# Designing a minibinder against ribose 5-phosphate isomerase A

The target is ribose 5-phosphate isomerase A from Halalkalibacter hemicellulosilyticus. All structures here are models, so every effect on binding is a prediction, not a measurement.

Target sequence: MACSTLGLPTTTLLNARPDWSFDGADEVDPKKSLIKGRGGAMFAEKIVMKACTENYILVDQSKFVSRLGEKFPVPVEVDPRALHLVETELEGLDATEITLRMAVGKDGPVITEAGNLILDVHFDEIPVTYERDIKAIPGVIETGLFIGFPIEVLTT

Starting binder, 68 residues: GKFGSLRVVVYPDEFDDFKKALKKPLKKHGIDVDTTNMTMEELIEFMREHGIEVFVALPETSEFRRFR

Predicted structure:
Amino acid sequence: MACSTLGLPTTTLLNARPDWSFDGADEVDPKKSLIKGRGGAMFAEKIVMKACTENYILVDQSKFVSRLGEKFPVPVEVDPRALHLVETELEGLDATEITLRMAVGKDGPVITEAGNLILDVHFDEIPVTYERDIKAIPGVIETGLFIGFPIEVLTT
Amino acid sequence: GKFGSLRVVVYPDEFDDFKKALKKPLKKHGIDVDTTNMTMEELIEFMREHGIEVFVALPETSEFRRFR
């Protein structure tokens, strides 16, 4: 459903601080850590969740995993100028496969709203420090690892 | 609303589940209601009457839209 067809006015995070969020996730582990970012908007999603006092994650049973990375890669948004550096640093963090996300129906990679690329990264193990460690690589804009947020999971 | 309004953001892919999912959060907020048979328009108006404004996130543009 396209939101523009509802005739509603728009706002941005600069104009309105949200209190609750309702969103999906690709994976939810037993500690309520998440993989998100299949839609390529993980930067904005993390800003919203950080601003909110209550975050509701709407998932069906297929999204529950015993550990993150079991079903889905970790998305990593990267400035194009840093693509090679970030790939090399991710290999140093034991990434087992790194894939540049390609656009569907168009030539070339997915380009985020901010003009960035997305790497889909596979790990055999994802230590809790990886949200911080990956984010610290120069040129990483944001990761699809959502760890330590106040979350309530609502099974659909 | 900074003075008692509560602002809720929902992502478009979650609209179908949002109505059902709201029951628990609303009850925790002191509003005991069954939302499953409401239309989205009825739900949004009900929530507005209780000081809750609902926004739809537009992830591709980083914009949010208020439901009317």

The binder's first strand pairs with the target through backbone hydrogen bonds to D19, W20 and F22. Its first helix lies alongside, covering target W20, F22, Y56 and L58, while its second strand and tail meet the target's N-terminal segment. Each variant is compared with the parent sequence, the best design up to that point.

## Variant 1

K to R at position 28 raises predicted affinity. In the binder's first helix, the lysine forms a salt bridge with target E152. Arginine keeps it, adds one with E54 and hydrogen bonds to Y56, probably because its broad guanidinium group can serve several partners. This becomes the parent sequence.

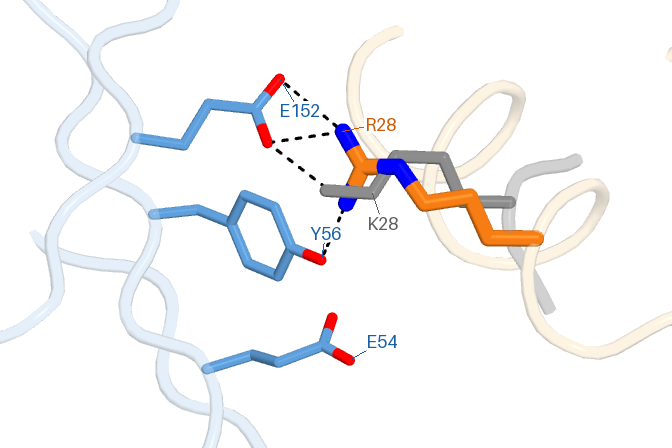
K to R at position 28 near target E54, Y56 and E152, with the old side chain gray, the new orange and target residues blue. These views use one predicted model apiece and draw its polar contacts as dashes; the text follows the consensus of the predictions, so the two can differ.

## Variant 2

With V to Q at position 10, D to S at 17 and S to H at 62, predicted affinity falls sharply. The binder adopts a different pose. Its strand residue 10 no longer packs on target F22, helix residue 17 only grazes T156, and loop residue 62 trades hydrogen bonds to E113 for packing. Polar glutamine may suit the aromatic surface poorly, though its effect is not isolated.

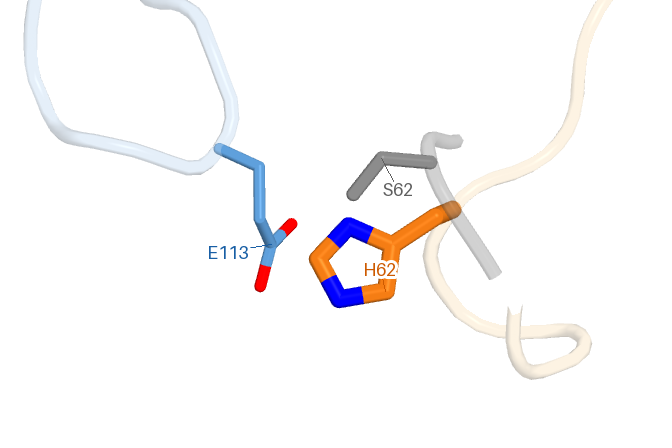
S to H at position 62 near target E113, with the old binder overlaid on the new pose.

## Variant 3

K to I at position 24, H to K at 29 and F to L at 64 bring a large fall in predicted affinity. Isoleucine cannot keep the salt bridge to target E152, and leucine loses the binder tail's packing on L13 and V48. Binder K29 gains a salt bridge to target E54, apparently too little compensation, and the strand pairing at D19 rearranges.

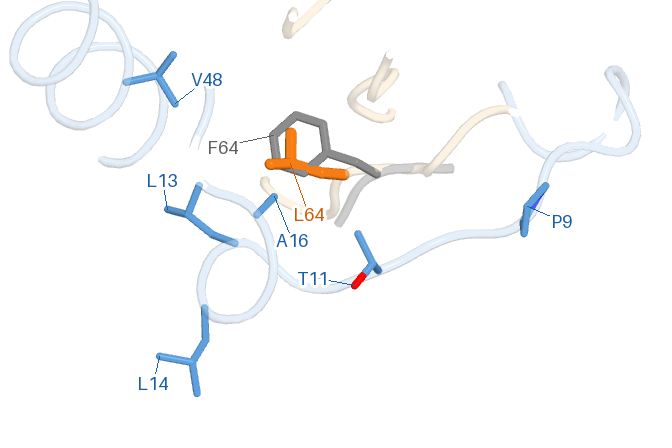
F to L at position 64, with target P9, T11, L13, L14, A16 and V48.

## Variant 4

Predicted affinity falls with L to F at position 6, H to N at 29 and F to L at 55. Binder residue 6 still packs on target D19 and W20, residue 29 stays on W20, and residue 55 now reaches T11. Binder R28 loses its salt bridge to target E54, but the contacts offer no clear explanation.

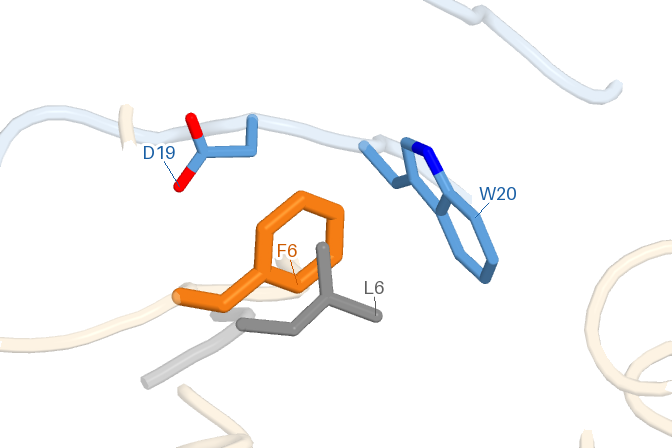
L to F at position 6, beside target D19 and W20.

## Variant 5

Combining V to I at position 10, A to L at 21 and F to W at 55 lowers predicted affinity. Binder I10 stays on target F22 and W55 reaches T11, while L21 leaves F22 and packs on L58, L154 and T155. The added bulk may displace the strand, since binder Y11 loses its backbone hydrogen bond to target F22.

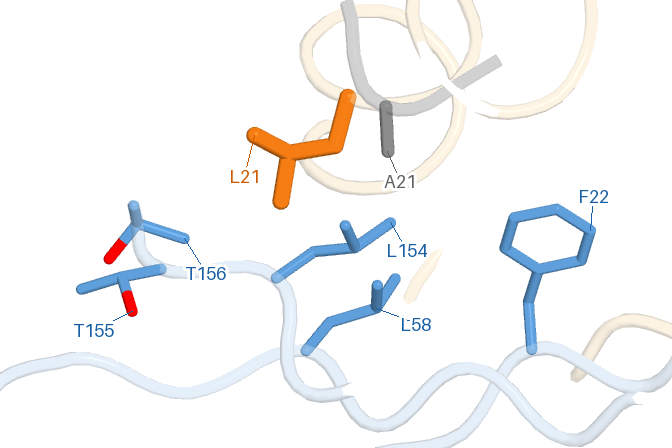
A to L at position 21, with target F22, L58, L154, T155 and T156.

## Variant 6

L to V at position 22 leaves predicted affinity about level. The smaller side chain still packs on target F22 from the binder's first helix. Binder R28 loses target E54 here too, so that salt bridge may matter little. The parent sequence stays.

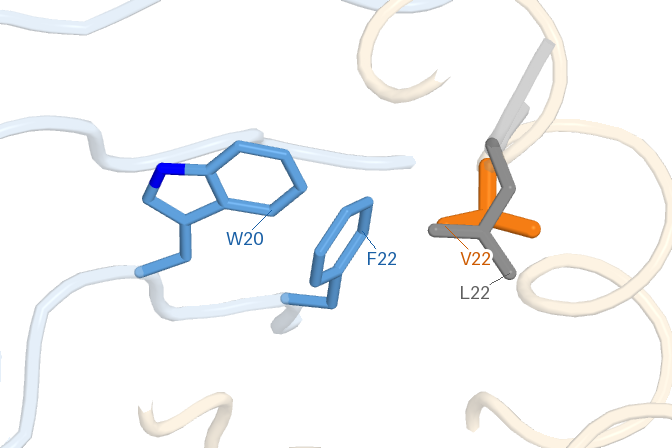
L to V at position 22, beside target W20 and F22.

## Variant 7

After V to K at position 8, R to M at 28 and F to A at 55, predicted affinity falls steeply. The model cannot place this binder reliably, so its new contacts are unknown. Plausibly, lysine brings a charge where valine covered target W20 and F22, while methionine cannot replace arginine's salt bridges.

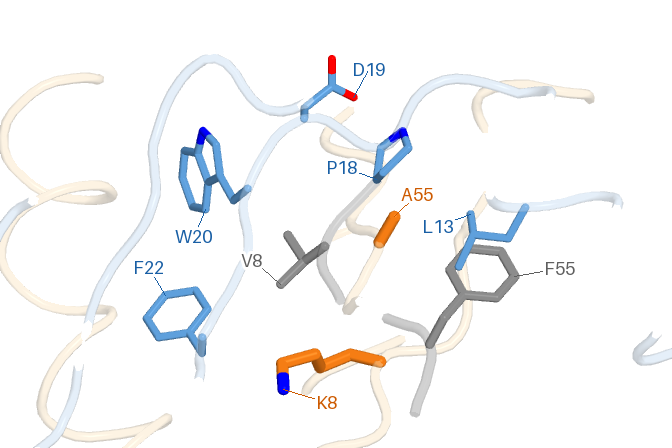
F to A at position 55 and V to K at 8, overlaid on the earlier pose with target L13, P18, D19, W20 and F22.

## Variant 8

R to K at position 7, A to N at 21 and L to V at 22 together raise predicted affinity. Binder K7 preserves the backbone pairing with target D19 and W20, and V22 remains on F22. Binder N21 leaves F22, keeps target L58 and reaches L154 as the pose shifts. V22 alone was neutral, so the gain probably involves the other substitutions. All three are carried forward.

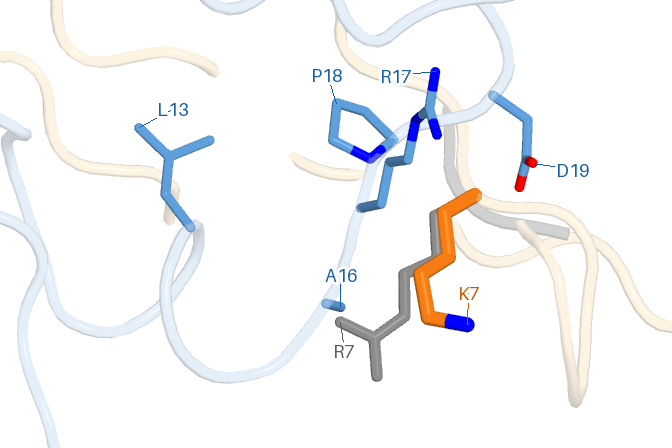
R to K at position 7, with target L13, A16, R17, P18 and D19.

## Variant 9

Predicted affinity drops far with V to G at position 8, D to A at 17 and F to Y at 55. Glycine gives up the packing on target W20 and F22, and binder Y11 loses its backbone bond to F22. Binder A17 loses target T156, while Y55 gains T11. Flexible glycine, with no side chain to cover the rings, is the likeliest cause.

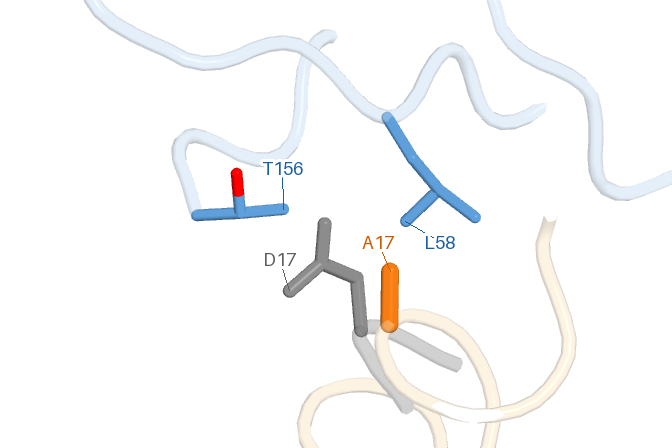
D to A at position 17, beside target L58 and T156.

## Variant 10

E to Y at position 63 makes little difference to predicted affinity. The glutamate in this binder loop only brushes target T10, and tyrosine finds no lasting partner. The substitution is not kept.

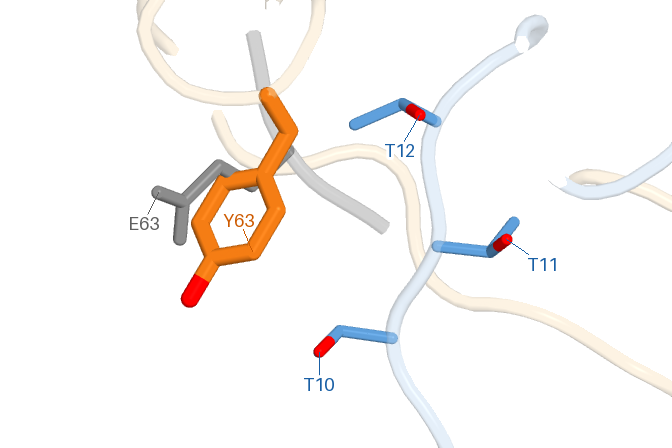
E to Y at position 63, with target T10, T11 and T12.

## Variant 11

F to Y at position 18 lowers predicted affinity. Either ring packs on target F22 from the binder's first helix, but the pose shifts with tyrosine. The only chemical difference is a hydroxyl, which may be costly to bury in this nonpolar spot.

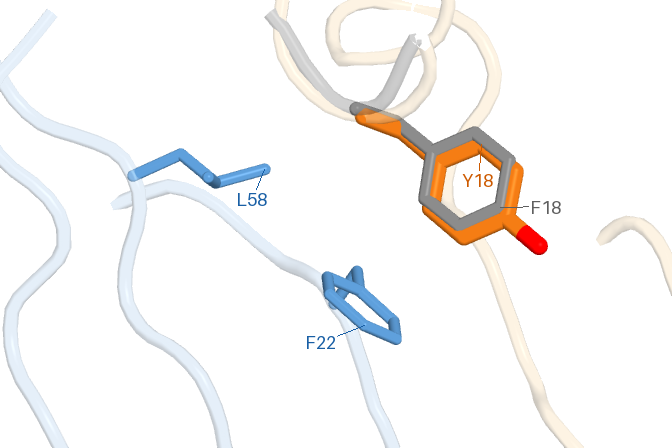
F to Y at position 18, beside target F22 and L58.

## Variant 12

With V to A at position 9, Y to W at 11 and E to N at 60, predicted affinity holds steady. Binder A9 keeps its backbone bonds and its packing on target P18 but loses V48. Binder W11 reaches target V48 and A44 and hydrogen bonds to D23, while residue 60 remains marginal. Gains and losses may cancel, and the parent sequence stands.

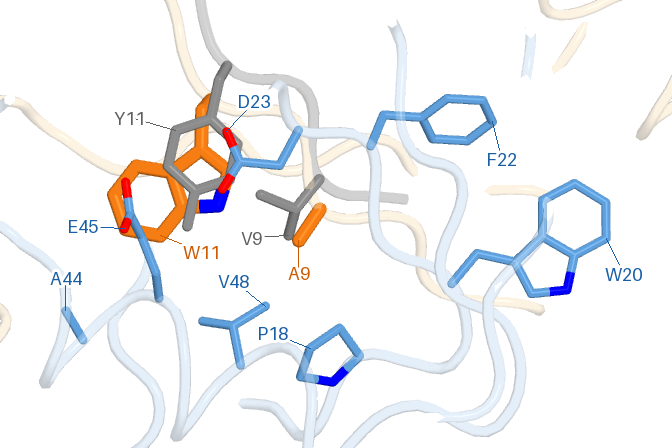
Y to W at position 11 and V to A at 9, with target P18, W20, F22, D23, A44, E45 and V48.

## Variant 13

L to F at position 6, Y to A at 11 and F to Y at 55 leave predicted affinity essentially unchanged. Binder F6 packs as leucine does. A11 loses target E45 but retains the backbone bond to F22, and binder Y55 gains target P9 and T11. A ring at 11 seems dispensable in this combination, which is not kept.

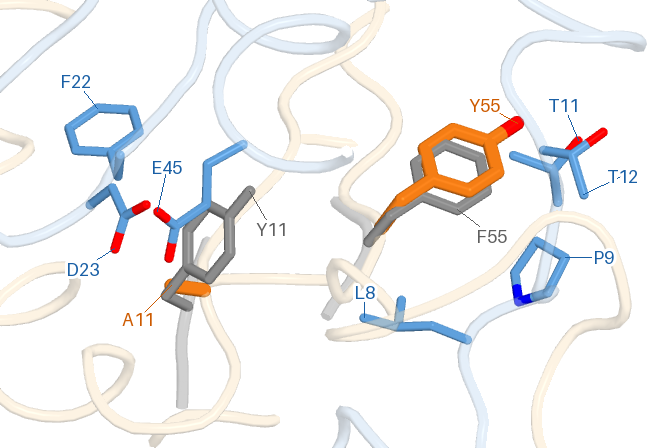
Y to A at position 11 and F to Y at 55, with target L8, P9, T11, T12, F22, D23 and E45.

## Variant 14

Predicted affinity falls on changing V to T at position 9. The binder strand keeps its backbone bonds, but this side chain stops packing on target P18 and V48. Threonine is nearly valine's shape, so its polarity is the probable problem. Alanine, tolerated in variant 12, still touches P18.

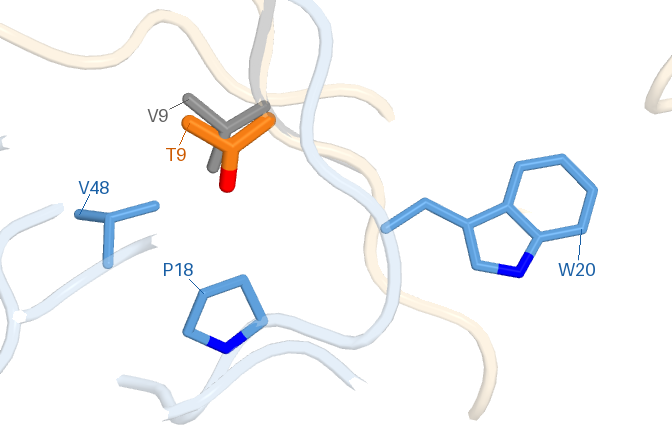
V to T at position 9, with target P18, W20 and V48.

## Variant 15

V to A at position 9, Y to F at 11 and F to H at 64 produce a rise in predicted affinity. Binder A9 keeps target P18 and gives up V48, which F11 now covers along with D23 and E45. Binder H64 lets go of the target, while F15 and I44 gain target L8 in a shifted pose. The smaller residue 9 may make room for the ring, though no substitution is isolated. All three enter the parent sequence.

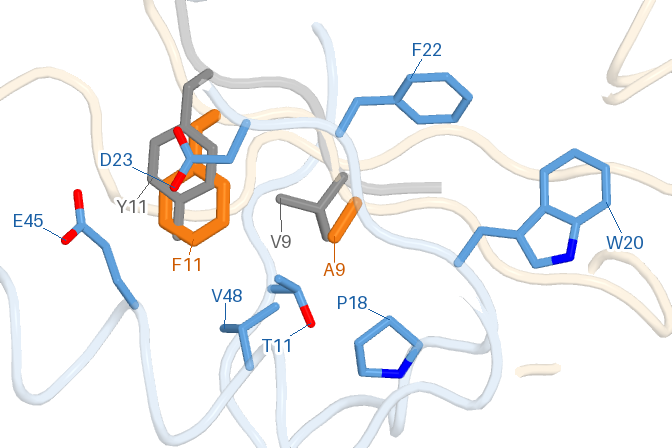
V to A at position 9 and Y to F at 11, with target T11, P18, W20, F22, D23, E45 and V48.

## Variant 16

D to A at position 17, L to N at 58 and F to L at 67 barely move predicted affinity. Binder A17 loses target T156 but keeps target L58, and binder loop positions 58 and 67 make little or no contact either way. This suggests that A17 was not the main problem in variant 9. Nothing is carried forward.

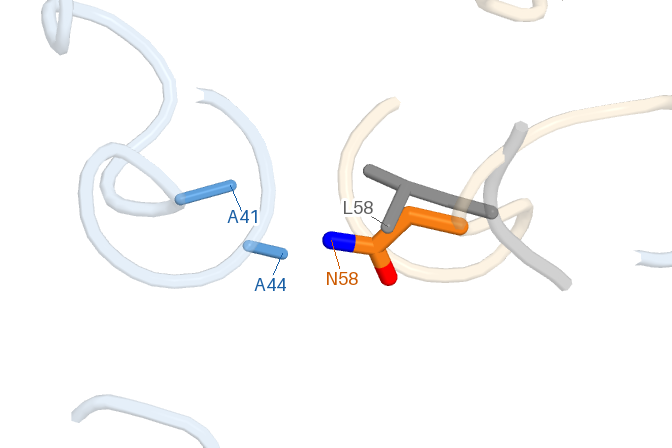
L to N at binder position 58, near target A41 and A44.

## Variant 17

For E to N at position 60, predicted affinity stays about the same. The binder's glutamate has no stable target partner and asparagine merely skims target G39, so the charge here seems unimportant. The parent sequence is retained.

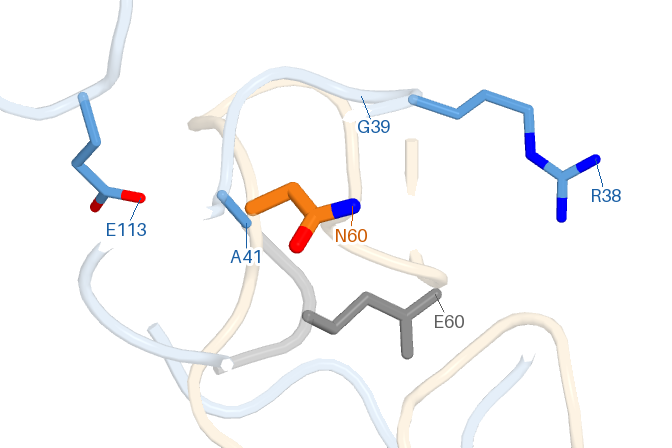
E to N at position 60 near target R38, G39, A41 and E113, with the old binder overlaid on the new pose.

## Variant 18

D to P at position 16, V to P at 54 and E to A at 60 reduce predicted affinity. Binder positions 16 and 60 hardly meet the target. P54 packs on target L8, but nearby binder V56 loses its backbone bond to target T11. Proline lacks an amide hydrogen and may distort both the first helix and the second strand.

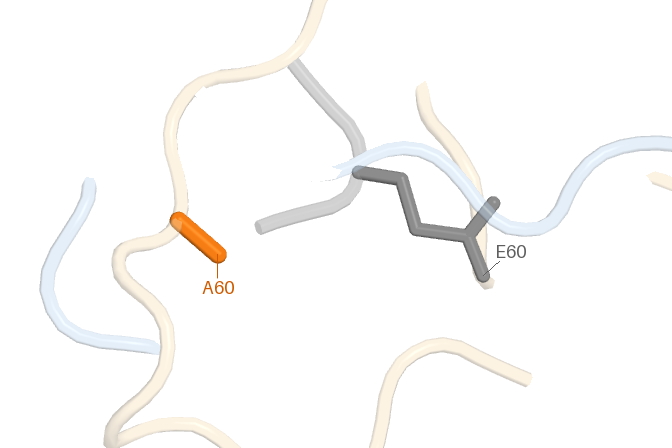
E to A at position 60, with the old binder overlaid on the new pose and no target residue close enough to draw.

## Variant 19

With F to V at position 18, E to W at 41 and E to I at 53, predicted affinity falls a long way. Binder V18 still touches target F22 and adds L58, W41 loses target L6, and I53 gains T12. As the pose shifts, binder V10 and F11 lose their packing and backbone bond, respectively, to target F22. The ring at 18 may help seat the strand, although the other substitutions could contribute.

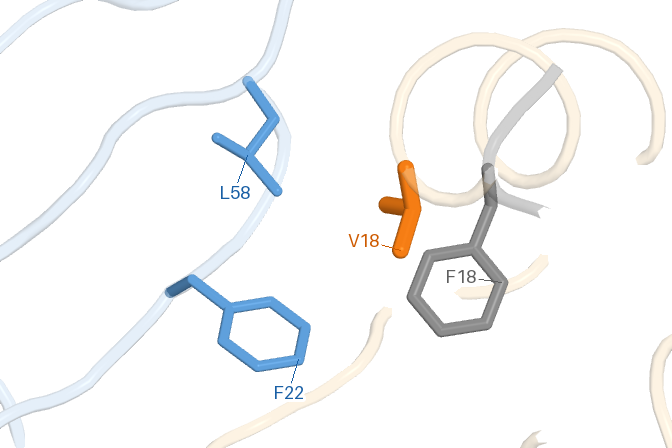
F to V at position 18 near target F22 and L58, with the old binder overlaid on the new pose.

## The resulting design

The best design is variant 15, which carries the substitutions of variants 1 and 8 as well as its own. Its predicted affinity is far above that of the start, and its interface is modelled with confidence.

Final binder: GKFGSLKVAVFPDEFDDFKKNVKKPLKRHGIDVDTTNMTMEELIEFMREHGIEVFVALPETSEHRRFR

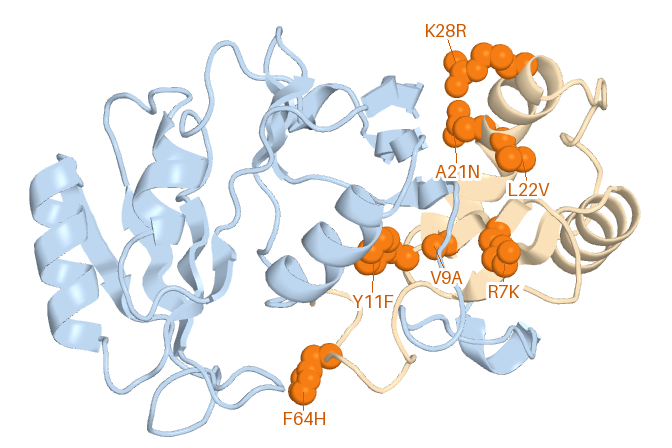
The final complex, with the target pale blue, the binder pale orange and side chains that differ from the start as orange spheres.

## What this target wants

The predictions favor a binder strand, positions 7 to 11, paired with the target backbone at D19, W20 and F22. Nonpolar side chains suit this region: valine at binder positions 8 and 10, and alanine at 9 together with phenylalanine at 11 to cover target P18 and V48. From the helix, phenylalanine at 18, leucine or valine at 22 and proline at 25 complete the cover over target F22.

At the rim, the models favor positive charge toward target E152, with arginine at binder position 28 and lysine at 24. Binder V56 pairs with target P9 and T11, while loop positions 60 and 63 tolerate the changes tried.

Single substitutions argue against a hydroxyl at binder position 9 or 18. With less certainty, since they came in combinations, the predictions also disfavor lysine or glycine at 8, glutamine at 10, valine at 18, loss of charge at 24 or 28, and new prolines in the first helix or second strand.